# Minibinder substitutions against an Aha1-like domain

The target is the Activator of Hsp90 ATPase homologue 1/2-like C-terminal domain-containing protein from Rhodobacterales.

Target sequence: MPLDTKSFDLHRTLPLSTERLWQVLTDAKEREKWAGPDAATMLETDFADLRVGGQDRHRFGPKDAPEFLVDTRWYDLTKPERAVFTETLIFGGEAVSTSLVTYLLLGDGNETKLSITVAVSSFSGPEALDEIQQGWAGGVDNLAAYAKAITQPI

Starting binder: MPNFFYYAMFKMALRLLAKYADDEGAAIVEPVLGMDPDEIRNSEPELRAVYDMLRRMRRRRRRSGSSSSDSSADKAIDFAISLIEDYFLQ

Here is the predicted structure of the unmutated complex.
């Protein structure tokens, strides 16, 4: 039987202090700026409550059909070093996966080494696991591009 | 050009819809589920087959007039159609 679970790590050095990267990663409105899609697709915060036991919810998808939801539940917020949360992806009213995610931030001057650990369970079959992992990799690429953009003077 | 994340979301939607589709619909979706983003971008006939199937599903579900229709499938159909229209076919 194929496994419906997968664990993986992602690592990236970003040109942000740990305090700034913490905000970029954990602030629901700031996540809209890098985790969101392009101009034809929306990412919007429905609500946010950044505390242990709190919940964020984002909606995203095409502007005329934004039916994909992301639920975040925070379990550890050791600012600015560690955040632990679950992320549940909901589509068409049904949960399609839940991930346990750990961010670790290790600062070095004006840079931060970000380590992300993801343990994902798929409710939509084992084939989705590779797509979810690739989605995280793409999200980290977007984060890196955003971090570079906000550190460059105009 | 859409990043890899949009292809992952598209495939998640199609995988959910395969659970609600008949055998014909599942067979139309299956080839696309096996593609990576470069393959999807270069497989217009397969994408058009999926698009046409989704539009037929949407029309059929609207004509049936069920007051308790499964809104998960309806939302997934609309989402997948929108991604195809906005990103994958011109």
């Amino acid at each position: 039987m194929p496994l419906d679970t997968k664990s993986f790590d992602l690592h990236r050095t970003l040109p942000l202090s740990t305090e700034r990267l913490w905000q970029v990663l954990t602030d629901a409105k700031e996540r809209e700026k890098w985790a969101g899609p392009d101009a034809a697709t929306m990412l919007e915060t429905d609500f946010a409550d950044l505390r242990v036991g709190g919940q964020d919810r984002h909606r995203f998808g095409p502007k005329d059909a934004p039916e994909f939801l992301v639920d975040t539940r925070w379990y550890d917020l050791t600012k600015p070093e560690r955040a632990v949360f679950t992320e549940t992806l909901i589509f068409g009213g049904e949960a399609v996966s839940t991930s346990l995610v750990t961010y670790l931030l290790l600062g070095d001057g004006n840079e931060t080494k970000l380590s992300i650990t993801v343990a994902v369970s798929s409710f939509s079959g084992p084939e989705a696991l590779d797509e979810i992992q690739q989605g995280w990799a793409g999200g980290v690429d977007n984060l890196a591009a955003y971090a570079k953009a906000i550190t460059q003077p105009i | 050009m859409p990043n890899f994340f949009y292809y992952a979301m598209f495939k998640m939607a199609l995988r959910l819809l395969a659970k609600y589709a008949d055998d014909e619909g599942a067979a139309i979706v299956e080839p696309v589920l096996g593609m990576d983003p470069d393959e999807i971008r270069n497989s217009e006939p397969e994408l058009r087959a999926v698009y046409d199937m989704l539009r037929r599903m949407r029309r059929r579900r609207r004509r049936s007039g069920s007051s308790s229709s499964d809104s998960s499938a309806d939302k997934a159909i609309d989402f997948a159609i929108s991604l195809i229209e906005d990103y994958f076919l011109q």

All structures and binding outcomes here are computed predictions, untested by experiment.

## The first turns of helix 1

The first trial put phenylalanine in place of Met9 in the binder's helix 1, and predicted binding was about level with the starting design. The ring kept methionine's contact with target Phe60 and also reached Phe68, but this extra aromatic packing brought no clear gain. The start remained the best design so far.

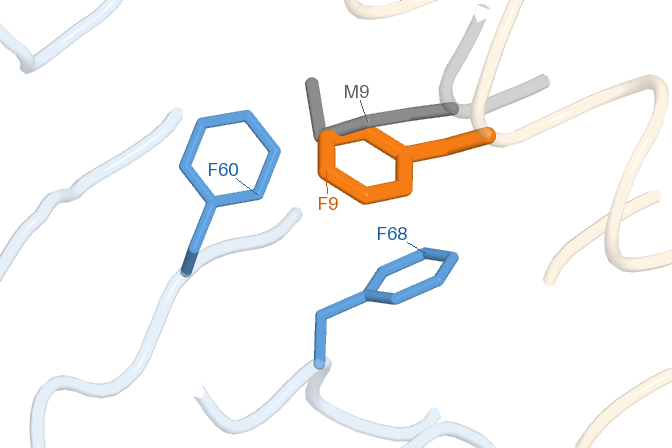
Phenylalanine in place of Met9 near target Phe60 and Phe68, with the old side chain gray, the new one orange and target residues blue. Here and below, any dashes link polar atoms that lie close in one sampled model; the text follows the consensus of the predictions, so the two can differ.

Predicted binding deteriorated with threonine in place of Phe4, serine in place of Phe5 and lysine in place of Met9. The original residues had lain against target Gln134, Gly135 and Phe60, respectively. The variant had no reliable placement and was dropped; stripping so much nonpolar surface from helix 1 was a likely cause.

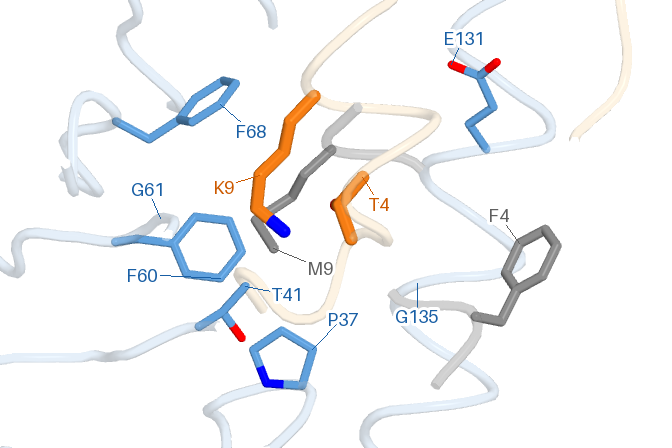
Lysine in place of Met9 and threonine in place of Phe4, with target Phe60, Phe68 and Gly135.

Given leucine in place of Phe4, phenylalanine in place of Met9, arginine in place of Lys75 and glutamine in place of Ala76, the binder's predicted hold tightened. Leu4 extended beyond target Gln134 to Ala137 and Gly138, and Phe9 again met Phe60 and Phe68. On binder helix 5, Arg75 formed a new salt bridge with target Glu67, while Gln76 added a hydrogen bond to the Phe91 backbone. Binder Lys11 lost its bridge to Glu131. All four substitutions were carried forward, with no single one clearly responsible.

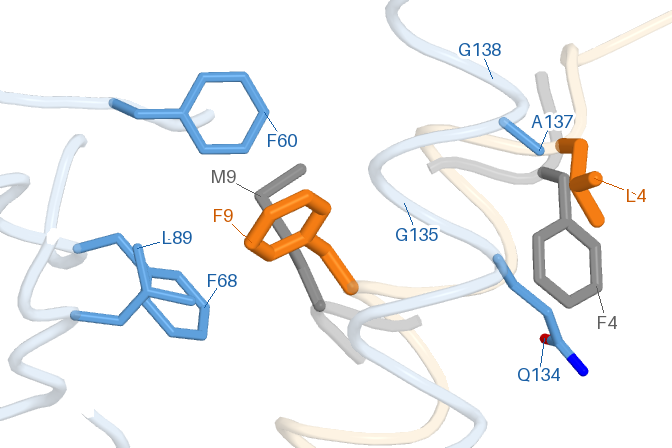
Leucine in place of Phe4 and phenylalanine in place of Met9, with target Phe60, Phe68, Gln134, Ala137 and Gly138.

Modelling phenylalanine in place of Leu4 and tryptophan in place of Phe5 suggested poorer binding. The complex became too uncertain to interpret, and the pair was discarded. Phe5 had fitted against target Phe60, Gly135, Gly138 and Gly139. Glycines let a ring lie close to a helix backbone, but tryptophan may have been too large.

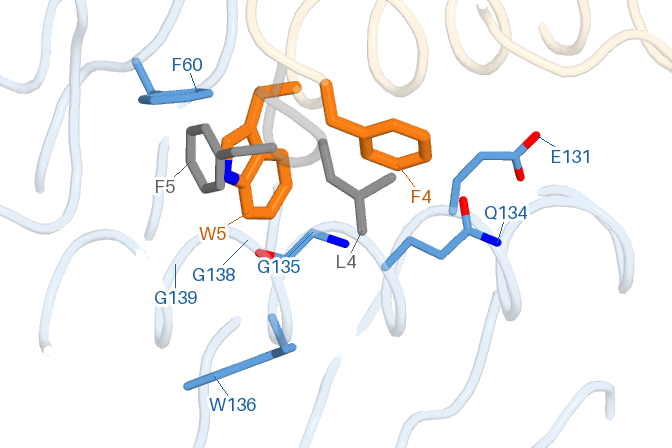
Tryptophan in place of Phe5 and phenylalanine in place of Leu4, with target Phe60, Gly135, Gly138 and Gly139.

With lysine in place of Tyr6, valine in place of Phe9, serine in place of Met12 and histidine in place of Gln76, predicted binding was far worse. No dependable complex emerged, and none was kept. Tyr6 and Gln76 had made hydrogen bonds to the target, while Phe9 and Met12 had both covered its Phe68. Shrinking those two plausibly hollowed out the hydrophobic core.

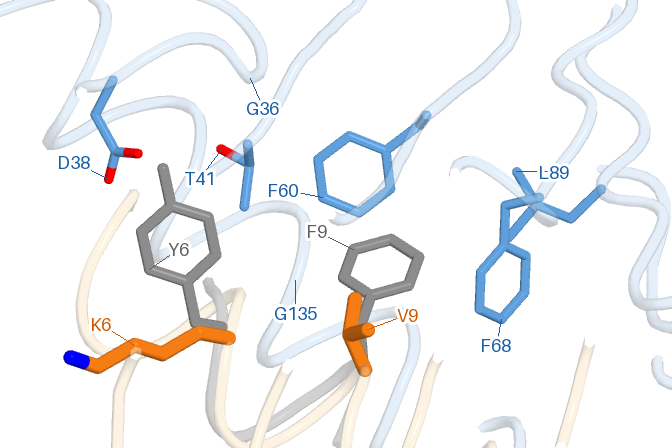
Lysine in place of Tyr6 and valine in place of Phe9, laid onto the earlier design's pose, with target Asp38, Thr41, Phe60 and Phe68.

Glutamine in place of Leu4 left predicted binding flat against the best design so far. Glutamine made no lasting contact where leucine had touched target Gln134, Ala137 and Gly138, suggesting that this packing was dispensable. Leu4 stayed.

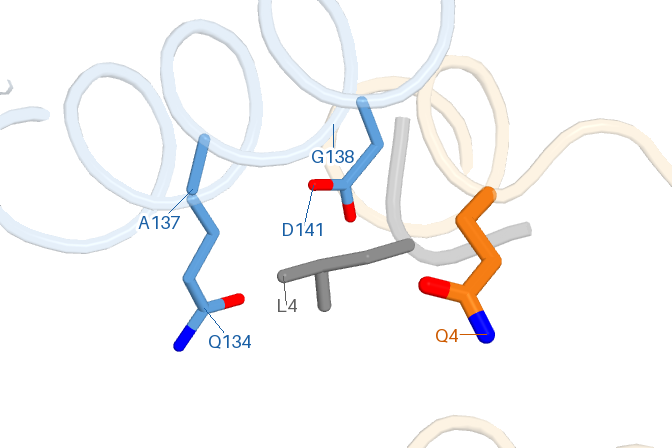
Glutamine in place of Leu4, with target Gln134, Ala137 and Gly138.

## Helix 5 and the charged contacts

After phenylalanine went in place of Leu4, valine in place of Phe79, phenylalanine in place of Leu83 and isoleucine in place of Tyr87, predicted binding declined. Phe4 touched only target Gly138. On helix 5, the shorter Val79 lost target Gly61 and Pro62, Phe83 merely grazed Pro62, and Ile87 could not replace tyrosine's hydrogen bonds to Asp38 and Thr41. The helix appeared less well seated, and the set was dropped.

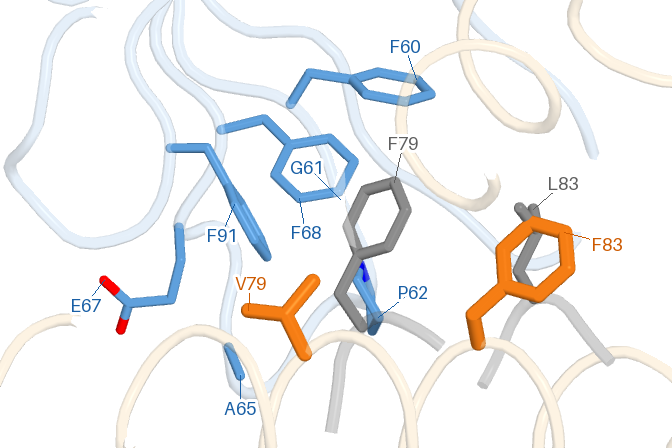
Valine in place of Phe79 and phenylalanine in place of Leu83, with target Gly61, Pro62, Phe68 and Phe91.

With glycine in place of Arg15 and methionine in place of Asp86, the modelled hold loosened sharply. Arg15, on helix 1, had formed a salt bridge with target Glu131 and a hydrogen bond to the Ser124 backbone; Asp86, on helix 5, had rested on Ala40. Glycine removes the charge and tends to destabilize helices, though without a trustworthy model the cause stayed uncertain. Neither was retained.

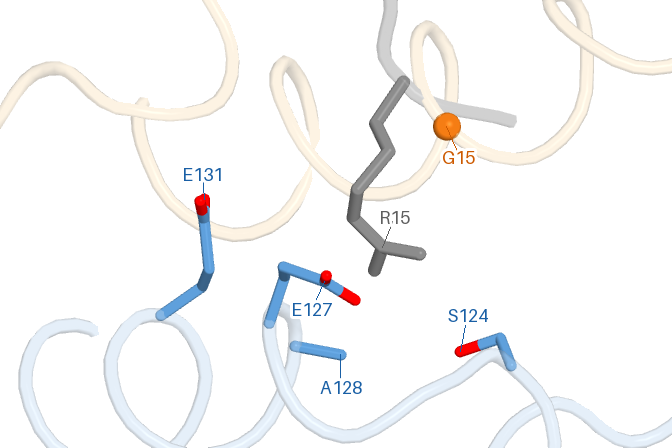
Glycine in place of Arg15, with target Ser124, Glu127, Ala128 and Glu131.

Calculations for leucine in place of Phe5 and arginine in place of Tyr6 suggested essentially unchanged binding. Leu5 kept target Gly135 and Gly138 but lost Phe60 and Gly139. Arg6 traded tyrosine's hydrogen bonds and packing for a salt bridge with target Asp38, which may have compensated. The pair was not adopted.

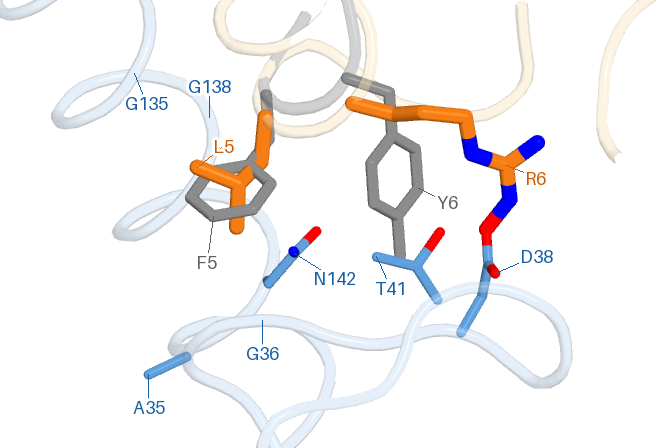
Leucine in place of Phe5 and arginine in place of Tyr6, with target Asp38, Thr41, Gly135 and Gly138.

With leucine in place of Met12 and arginine in place of Tyr87, predicted binding was better. Leu12 preserved the contacts with target Phe68, Val96 and Glu131 and added Ala128, perhaps filling this largely nonpolar site more snugly. Arg87 exchanged tyrosine's hydrogen bonds and packing for a salt bridge with target Asp38. Both entered the best design so far.

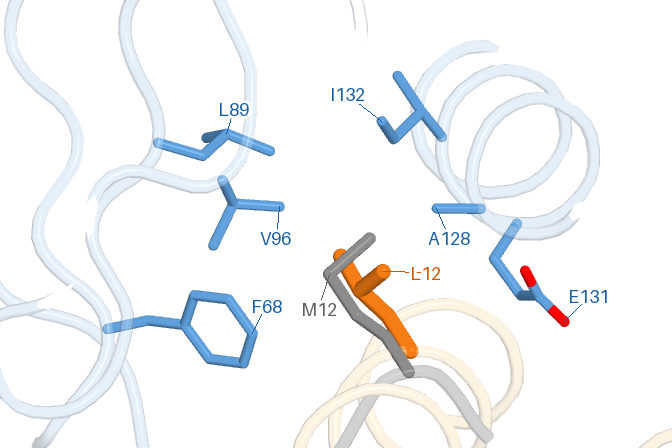
Leucine in place of Met12, with target Phe68, Val96, Ala128 and Glu131.

## The middle and tip of helix 1

Lysine in place of Leu12, methionine in place of Leu33, glutamine in place of Ser72 and leucine in place of Arg87 sent predicted binding far down. The rejected variant could not be positioned with confidence. Lysine would bring a charge against target Phe68 and Val96, a plausible penalty, but Ser72's hydrogen bond to the target's Gly92 backbone and Arg87's salt bridge were also at stake. Leu33, on helix 2, had hardly reached the target.

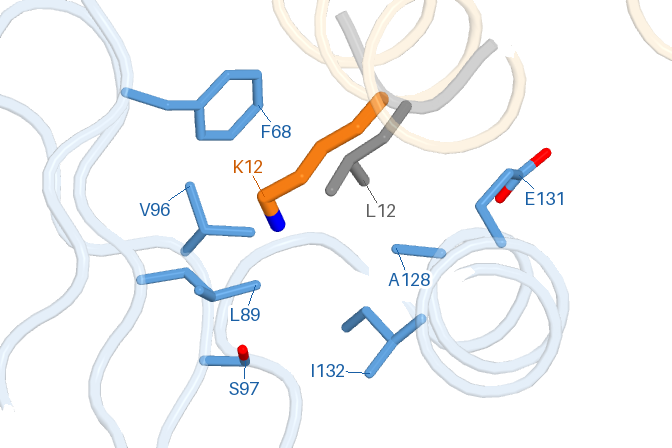
Lysine in place of Leu12, laid onto the earlier design's pose, with target Phe68, Val96 and Glu131.

Predicted binding improved with glycine in place of Met1, at the binder's N-terminus, and the substitution was kept. Neither residue made steady contact with the target, and binder Asn3 lost its packing against Pro37, so the contacts did not explain the gain.

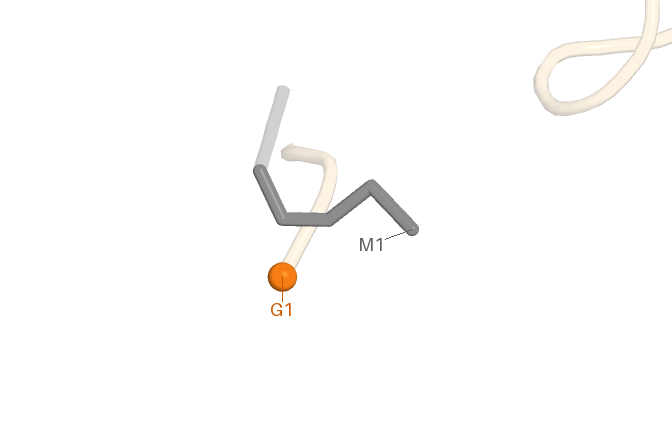
Glycine in place of Met1, with no target residue near enough to draw.

Given isoleucine in place of Leu4, arginine in place of Phe5 and leucine in place of Phe9, the expected hold weakened greatly. No credible arrangement was found, and the set was abandoned. Leu4 had been only marginally engaged, but both rings had packed against target Phe60. Losing them together, with a charge introduced there, probably disrupted that patch.

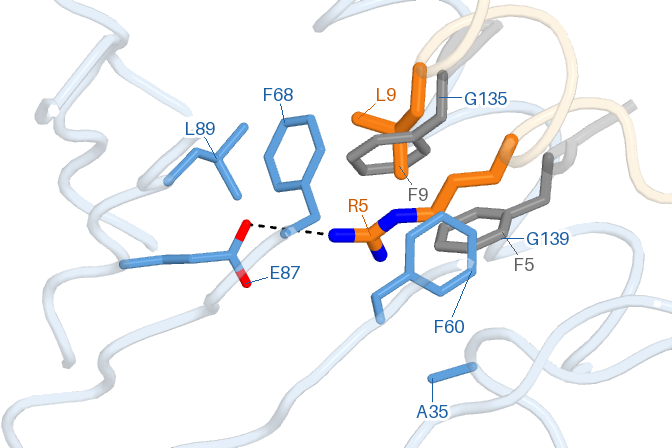
Arginine in place of Phe5 and leucine in place of Phe9, with target Phe60, Phe68, Gly135 and Gly139.

## Across helices 1 and 5

Modelling glutamine in place of Phe5, methionine in place of Phe79 and phenylalanine in place of Asp86 pointed to much poorer binding. Gln5 no longer reached target Phe60, and Met79 lost Phe60, Gly61, Pro62 and Phe68. Phe86 picked up Pro62, apparently too little to offset the missing central rings. These were discarded.

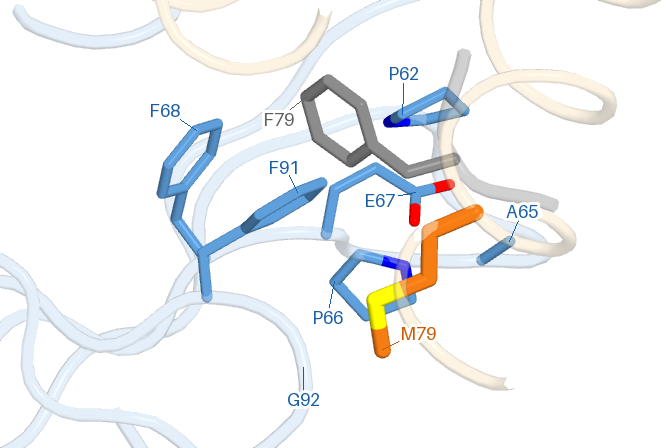
Methionine in place of Phe79, with target Pro62, Glu67, Phe68, Phe91 and Gly92.

With tyrosine in place of Lys11, isoleucine in place of Leu12 and phenylalanine in place of Leu83, computed binding was much worse. The binder had no convincing position, and the set was dropped. Lys11 had only brushed the target, whereas Leu12 sat against its Phe68 and Val96, and Leu83 against Pro62. Isoleucine's branching near the backbone or phenylalanine's bulk may have spoiled those fits.

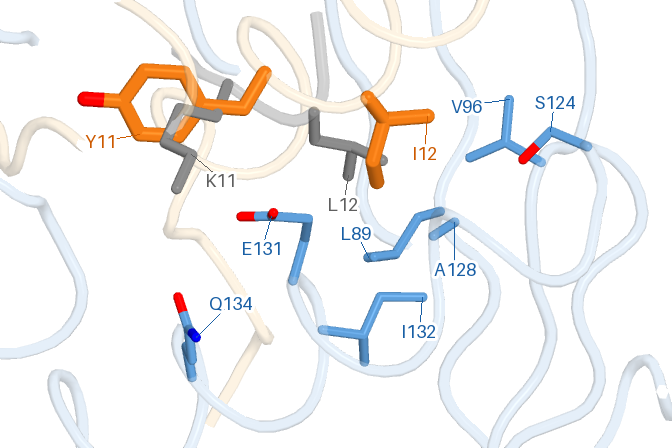
Isoleucine in place of Leu12 and tyrosine in place of Lys11, with target Val96, Ala128, Glu131 and Gln134.

Arginine in place of Lys19, arginine in place of Asp78 and methionine in place of Leu83 raised predicted binding above the best design so far. Arg19, on helix 1, maintained the salt bridge to target Glu94, which also gained a hydrogen bond from binder Tyr20. Met83 stayed on target Pro62. Asp78 had scarcely touched target Ala65, whereas Arg78 packed against it and bridged to Glu67. That charge reversal plausibly helped, though it was not tested alone. All three were carried forward.

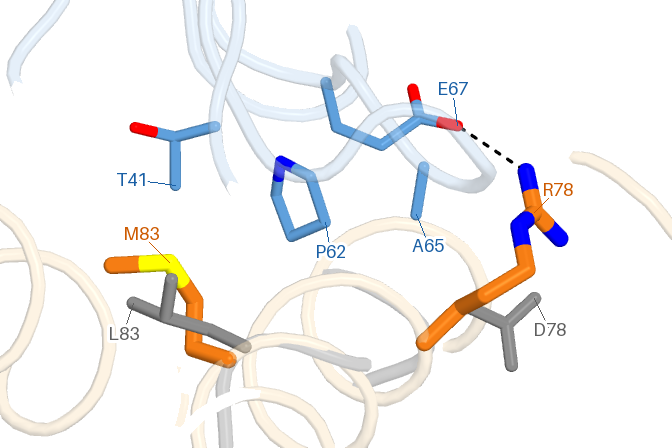
Methionine in place of Leu83 and arginine in place of Asp78, with target Pro62, Ala65 and Glu67.

Predicted binding deteriorated steeply after glutamine went in place of Ala8, threonine in place of Ser72, glutamine in place of Arg75 and isoleucine in place of Arg78. Gln8 spread further along the target helix around Gln134, but Thr72 lost the hydrogen bond to target Gly92, and both salt bridges to Glu67 vanished. Helix 5 had seemingly lost its polar anchors, and none was kept.

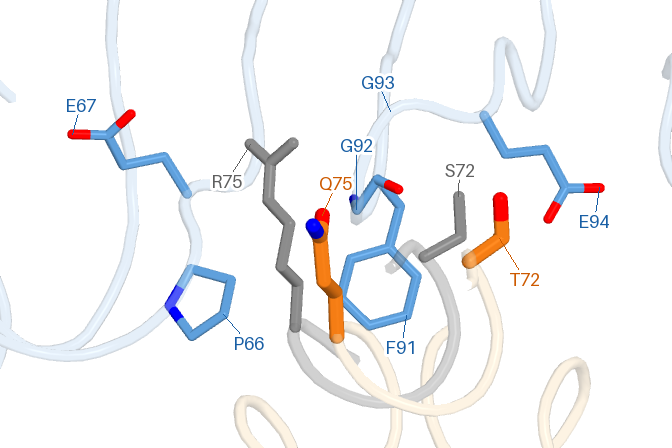
Glutamine in place of Arg75 and threonine in place of Ser72, with target Glu67, Gly92 and Glu94.

With phenylalanine in place of each of Leu4, Tyr6 and Arg15, and tyrosine in place of Phe79, the predicted hold loosened greatly. Phe4 kept only target Gly138, and Phe6 skimmed Asp38 where tyrosine had no longer made steady contact. Phe15 forfeited the salt bridge to target Glu131, and Tyr79 lost Phe60, perhaps because its hydroxyl suited that nonpolar spot poorly. The set was rejected.

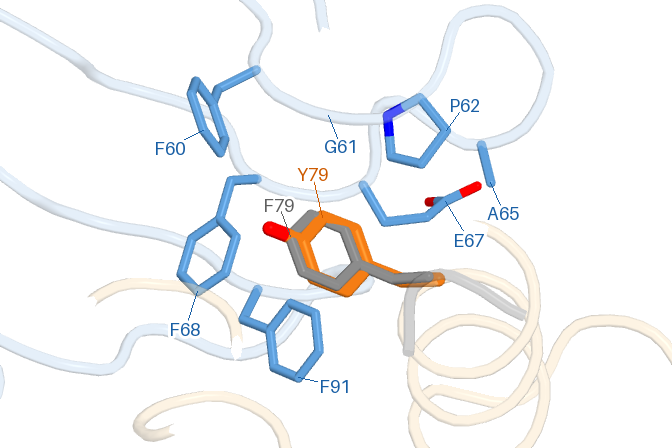
Tyrosine in place of Phe79, with target Phe60, Pro62, Phe68 and Phe91.

## What the target wants

The overall best design came from the trial that introduced Arg19, Arg78 and Met83. It also carried Gly1, Leu4, Phe9, Leu12, Arg75, Gln76 and Arg87, and was predicted to bind far better than the start, with a confidently modelled interface.

Final binder: GPNLFYYAFFKLALRLLARYADDEGAAIVEPVLGMDPDEIRNSEPELRAVYDMLRRMRRRRRRSGSSSSDSSADRQIRFAISMIEDRFLQ

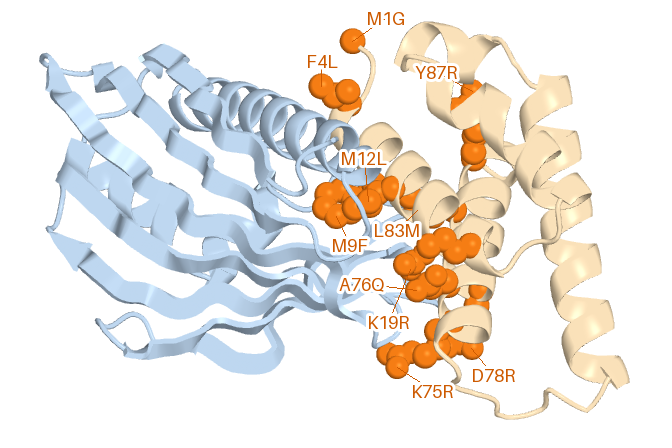
The whole final complex, with the target pale blue, the binder pale orange and side chains that differ from the start as orange spheres.

The predictions favored a hydrophobic core from binder helices 1 and 5 over target Phe60, Phe68, Phe91 and Val96. It used phenylalanine at binder positions 5 and 79, phenylalanine or methionine at 9, and leucine at 12 and 16, with methionine or leucine at 83 against target Pro62.

Around that core they favored positive charge facing the target's acidic residues: binder Arg15 at Glu131, Arg19 at Glu94, and Arg75 and Arg78 at Glu67. Binder Ser72 and Gln76 supplied hydrogen bonds to the backbone of target Gly92 and Phe91. Positions 4 and 6 appeared more tolerant.

The predictions disfavored small or charged residues in the core, tryptophan at 5, replacements for Phe79, phenylalanine at 83, and removal of the arginines at 15, 75 and 78. Each of these came bundled with other substitutions, so the individual preferences remain inferences.